This site on photoactive yellow protein from Pseudomonas presents a mixed chemical problem. Exposed aliphatic side chains lie among carboxylates, amides and backbone groups, so a binder that covers the nonpolar surface must also compensate the polar groups it takes away from water.

Target sequence: MNLTFEETSIQTLLAAPDQLDALDFGVIGFDEASEVVIYNTFEAKSAALRQARVLGKNLFLEIAPCLNNALVAQRFENEPELDVIISYVLALRMRPIPVRLRLLKNTDNNTRFLLVEWA

Starting nanobody: QVQLVESGGGLVQAGGSLRLSCAASGRIFGIFRMGWYRQAPGKQRELVAAIFFNGITKYGDFVKGRFTISRGNAKNTVYLQMNSLSVEDTAVYYCAAYVLFSDPETGSVEGTSYYWGQGTQVTVSS

Every structure described here is computed, and every gain, loss or tie is an estimate rather than a measurement. Numbering runs sequentially along each chain, without an antibody scheme. Each variant is compared with the parent sequence, meaning the best design up to that point.

In the starting model, CDR1 lies against target Leu14, Ala15, Pro17 and Ile38 and forms a salt bridge to Glu35. CDR2 reaches target Pro17, Gln51, Ala52 and Leu55, while CDR3 extends from target Leu14 to Asp31 and the Asn110–Thr111 loop.

Predicted affinity class for p.Thr112Ser, in CDR3: severely compromised. Threonine rests against target Leu14 and hydrogen-bonds to target Asn110 and Thr111. Serine keeps most of that bonding but loses the Leu14 contact and a bond to the Asn110 backbone. In this sequence context, the threonine methyl may help seat the loop. Thr112 stays.

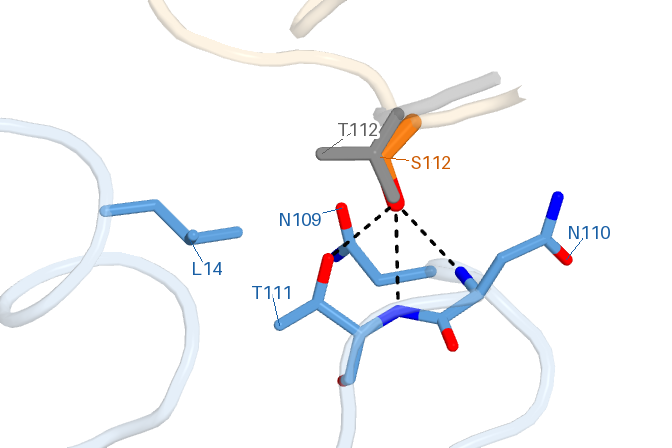
The p.Thr112Ser site, with the old side chain gray, the new one orange, and target Leu14, Asn109, Asn110 and Thr111 blue. Here and below, any dashes link polar atoms that lie close in one sampled model; only those that persist from model to model count as bonds in the text.

The CDR3 substitution p.Phe101Leu is evaluated for its effect on binding, and the computed call is favorable. Neither side chain makes lasting contact with the target, so the contacts do not explain the gain. Leu101 enters the parent sequence.

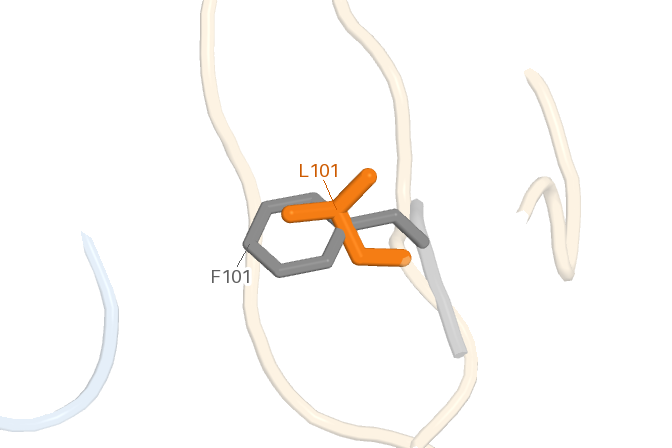
The p.Phe101Leu site, with no target residue near enough to draw.

With p.Phe32Leu, in CDR1, modelled binding is stronger than that of the parent sequence. Leucine gives up the ring's contact with target Leu14 but keeps Pro17 and Ile38, and binder Phe53 now reaches Ile38 too. The smaller hydrophobe may let its neighbor settle onto the same patch. Leu32 is carried forward.

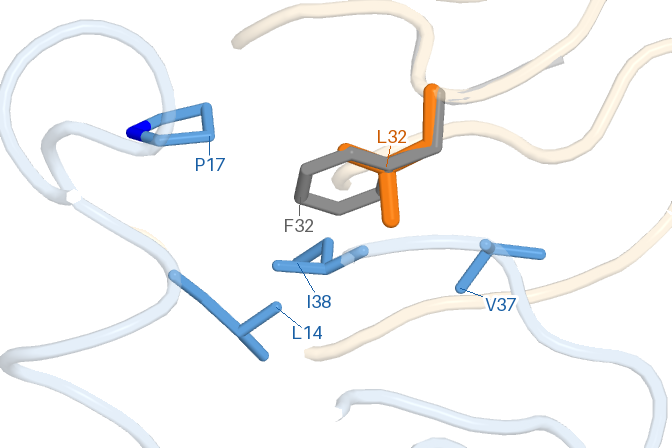
The p.Phe32Leu site with target Leu14, Pro17, Val37 and Ile38.

The p.Ile56Met substitution in CDR2 sharply compromises predicted affinity. Both residues touch target Gln51, Ala52 and Leu55, but their surroundings differ: binder Phe52 loses target Val37, and binder Lys58 shifts its hydrogen bond from the target backbone at Ala52 to Gly56. Branched isoleucine may brace this loop better than flexible methionine does. Ile56 is retained.

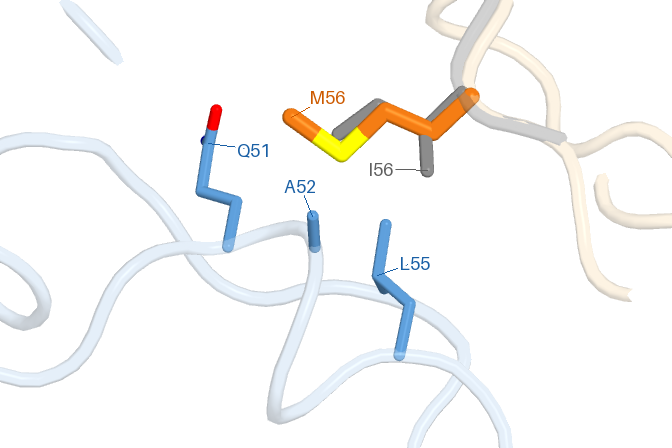
The p.Ile56Met site with target Gln51, Ala52 and Leu55.

Expected affinity class for p.Glu110Leu, in CDR3: essentially unaltered. Either side chain only grazes target Asp108 and Asn109, which may be why removing a negative charge near the aspartate brings no clear benefit. The parent sequence keeps Glu110.

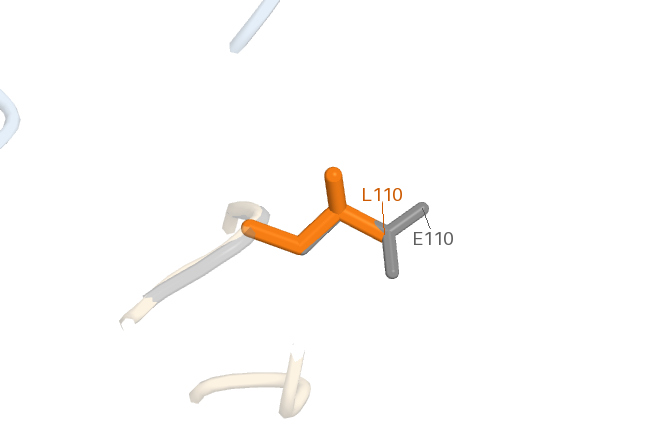
The p.Glu110Leu site, with no target residue within drawing range.

When p.Leu32Val is evaluated for binding, the computed call is strongly unfavorable. Valine touches target Val37 in place of Pro17 and Ile38. Binder Phe53 also loses target Ile38, and binder Lys58 loses its bond to target Ala52. Valine is probably too short to fill the space that leucine occupies, and Leu32 stays.

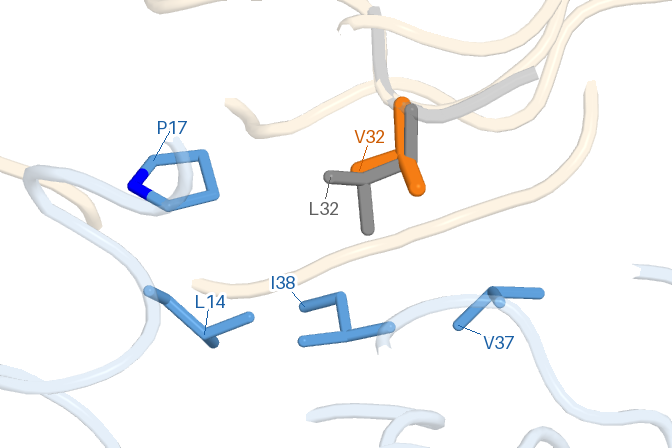
The p.Leu32Val site with target Leu14, Pro17, Val37 and Ile38.

For the CDR2 variant p.Phe53Ser, predicted binding is weaker than that of the parent sequence. The phenyl ring covers target Pro17 and Ile38, whereas serine finds no stable partner. Binder Leu32 also loses target Pro17, and binder Thr112 loses target Leu14. A small hydroxyl side chain seems a poor cover for this nonpolar patch, and Phe53 remains.

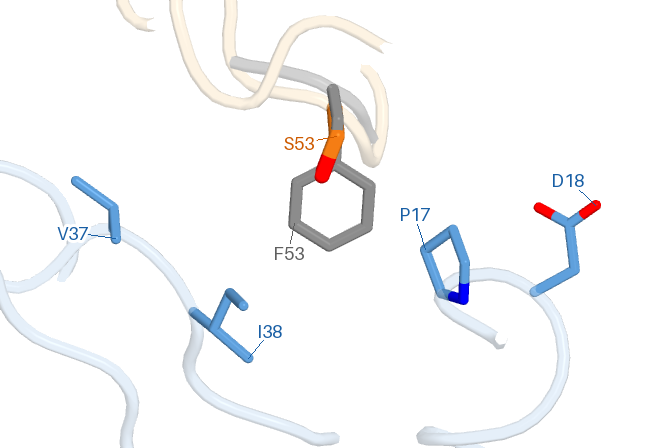
The p.Phe53Ser site with target Pro17, Asp18, Val37 and Ile38.

The adjacent p.Phe52Thr substitution greatly reduces expected affinity. Phenylalanine lies across target Val37 and Leu55, but the threonine variant cannot be placed reliably on the target, so its contacts are unknown. Loss of a broad hydrophobic face is a plausible cause. Phe52 is kept.

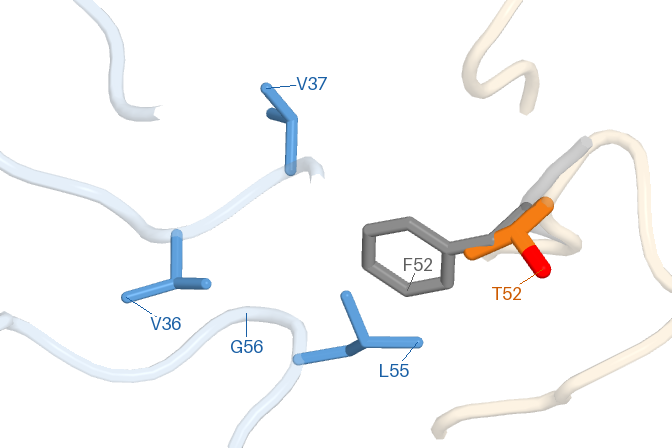
The p.Phe52Thr variant laid onto the parent pose, with target Val36, Val37, Leu55 and Gly56.

Predicted affinity class for p.Phe52Leu: severely compromised. Again no trustworthy binding geometry emerges. Because leucine is itself nonpolar, hydrophobicity alone appears insufficient, and spanning target Val37 and Leu55 may take the ring's size or flatness. The parent sequence is unchanged.

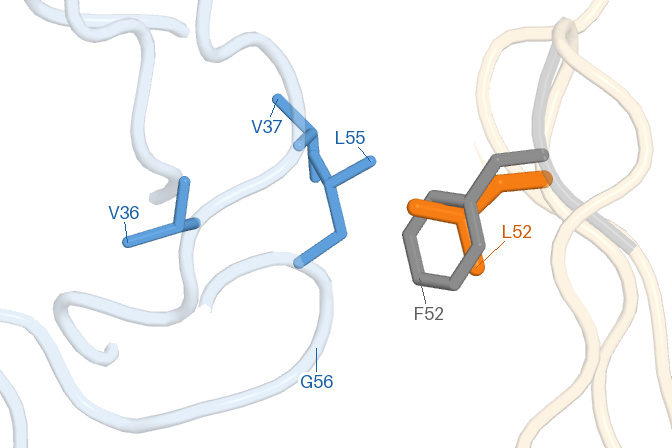
The p.Phe52Leu site with target Val36, Val37, Leu55 and Gly56.

The p.Leu32Tyr variant is assessed for binding, and the modelled verdict is strongly unfavorable. Tyrosine keeps target Pro17 and Ile38, touches Leu14 and hydrogen-bonds to its backbone. Elsewhere, however, binder Phe52, Phe53 and Lys58 lose their respective contacts with target Val37, Ile38 and Ala52. The bulky ring appears to gain its local contacts at the expense of CDR2. Leu32 stands.

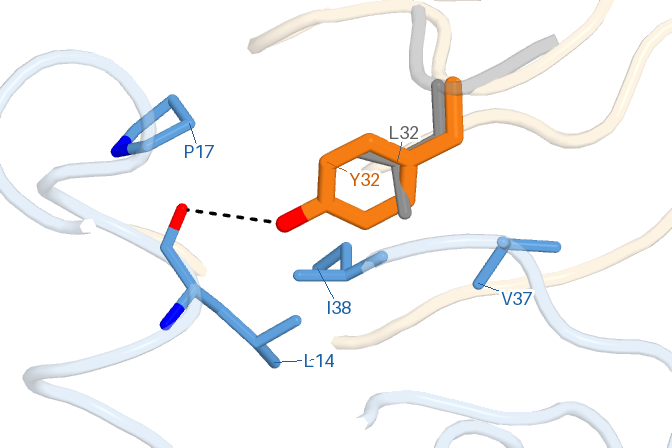
The p.Leu32Tyr site with target Leu14, Pro17, Val37 and Ile38.

It is p.Lys58Phe, in CDR2, that is assessed here, and its computed binding is far weaker than that of the parent sequence. Lysine donates a hydrogen bond to the backbone of target Ala52, which a phenyl ring cannot do. The nanobody adopts a different pose, with its Phe58 against target Leu14, suggesting that the polar bond helps set the orientation. Lys58 is retained.

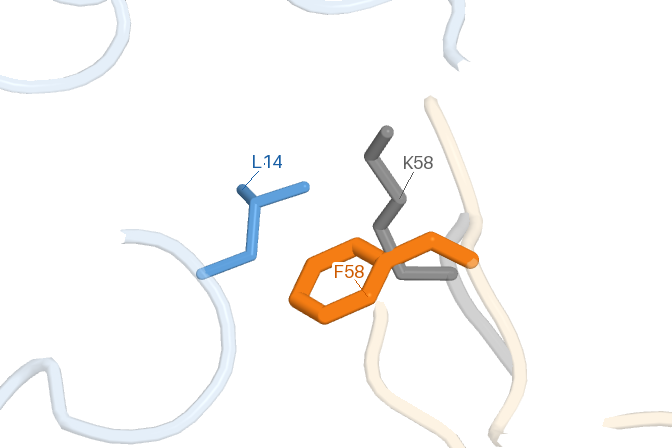
The p.Lys58Phe site with target Leu14, the parent binder laid onto the new pose.

The p.Leu32Met substitution lowers predicted affinity. Methionine holds target Ile38 but loses Pro17. Binder Phe53 comes off target Ile38, although binder Tyr98 gains a contact with target Asn110. Of the residues tried at position 32, only leucine supports that Phe53 contact, which suggests that shape matters along with hydrophobicity. Leu32 remains.

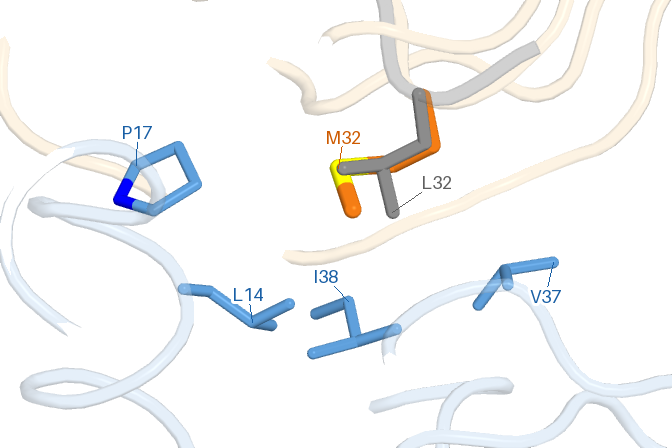
The p.Leu32Met site with target Leu14, Pro17, Val37 and Ile38.

Computed affinity class for p.Thr112Ser, now alongside binder Leu32 and Leu101: improved. Serine again gives up target Leu14, but here it preserves the hydrogen bonds to target Asn109, Asn110 and Thr111 and adds a bond to the Asn110 backbone. Binder Leu32 gains target Val37, while binder Val109 loses target Ala15. The intervening substitutions may have reseated CDR3 so that serine fits the polar loop better, though neither can be credited alone for the reversal. Ser112 joins the parent sequence.

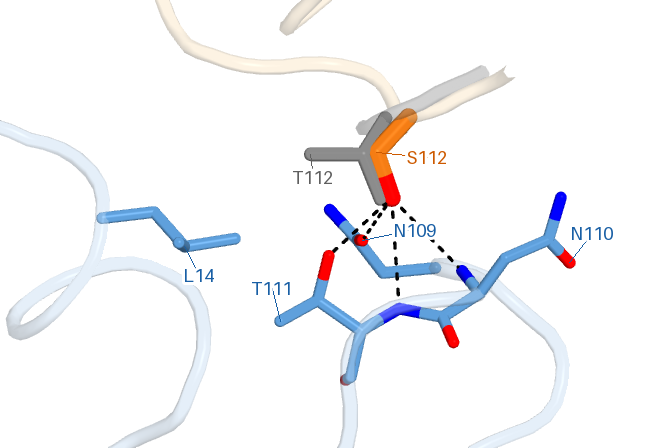
The p.Thr112Ser site with target Leu14, Asn109, Asn110 and Thr111.

For p.Lys58Arg, the predicted effect on binding is about neutral. Like lysine in the current parent sequence, arginine hydrogen-bonds to the target backbone at Ala52 and Leu55. It also leans against target Lys57, where repulsion between positive charges may cancel the added packing. Lys58 stays.

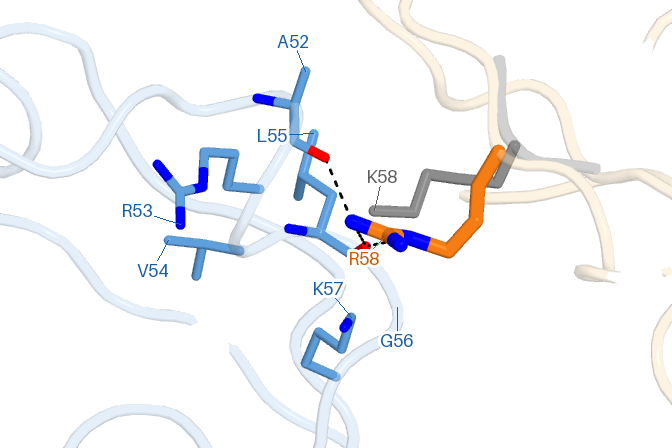
The p.Lys58Arg site with target Ala52, Arg53, Val54, Leu55, Gly56 and Lys57.

With p.Phe52Val, modelled binding is far weaker than that of the parent sequence. Valine touches target Leu55 but no longer Val37. Binder Lys58 gains packing against that same leucine, and binder Tyr98 loses its bond to the backbone of target Thr111. As with threonine and leucine, a smaller side chain seems unable to replace the ring, and Phe52 is kept.

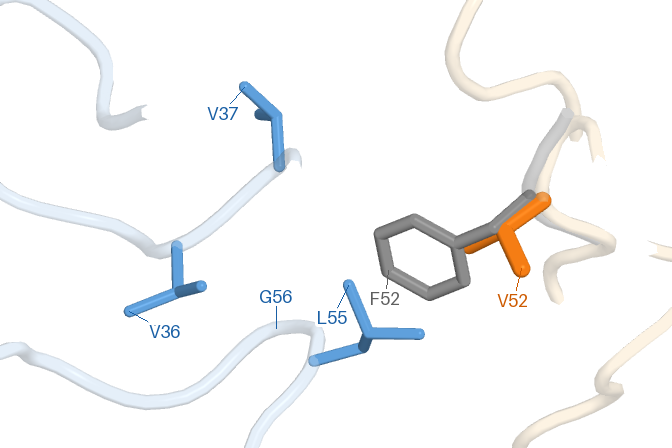
The p.Phe52Val site with target Val36, Val37, Leu55 and Gly56.

The best design overall combines p.Phe32Leu, p.Phe101Leu and p.Thr112Ser. It is predicted to bind far better than the starting nanobody, and its interface is modelled with confidence.

Final sequence: QVQLVESGGGLVQAGGSLRLSCAASGRIFGILRMGWYRQAPGKQRELVAAIFFNGITKYGDFVKGRFTISRGNAKNTVYLQMNSLSVEDTAVYYCAAYVLLSDPETGSVEGSSYYWGQGTQVTVSS

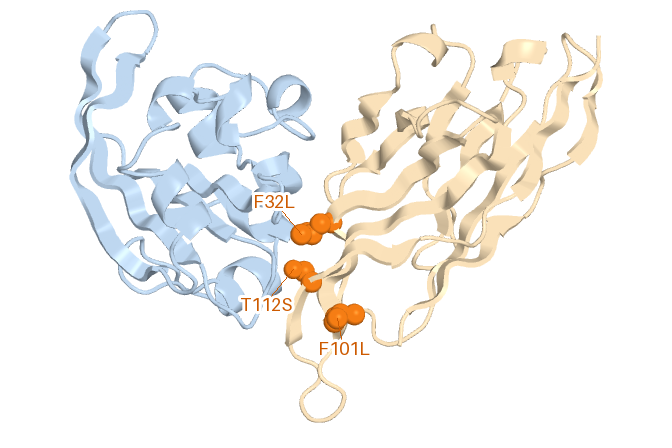
The final complex, with the target pale blue, the binder pale orange and the side chains that differ from the start as orange spheres.

The predictions favor closely fitted hydrophobic cover for target Pro17, Val37, Ile38 and Leu55. On the binder, that means leucine at 32, phenylalanine at 52 and 53, and isoleucine over methionine at 56. They also favor a hydrogen-bond donor, lysine or arginine, at binder position 58, and a small hydroxyl residue at 112 facing target Asn109 to Thr111, with serine preferred once both new leucines are present. Binder Leu101 is favored without direct contact, while position 110 accepts glutamate or leucine. Binder Arg33 pairs with target Glu35, and binder Tyr98 and Tyr114 meet target Asp31, but these positions are untested. The computed results argue against smaller residues at 52 or 53, aromatic, shorter or unbranched residues at 32, and a nonpolar ring at 58.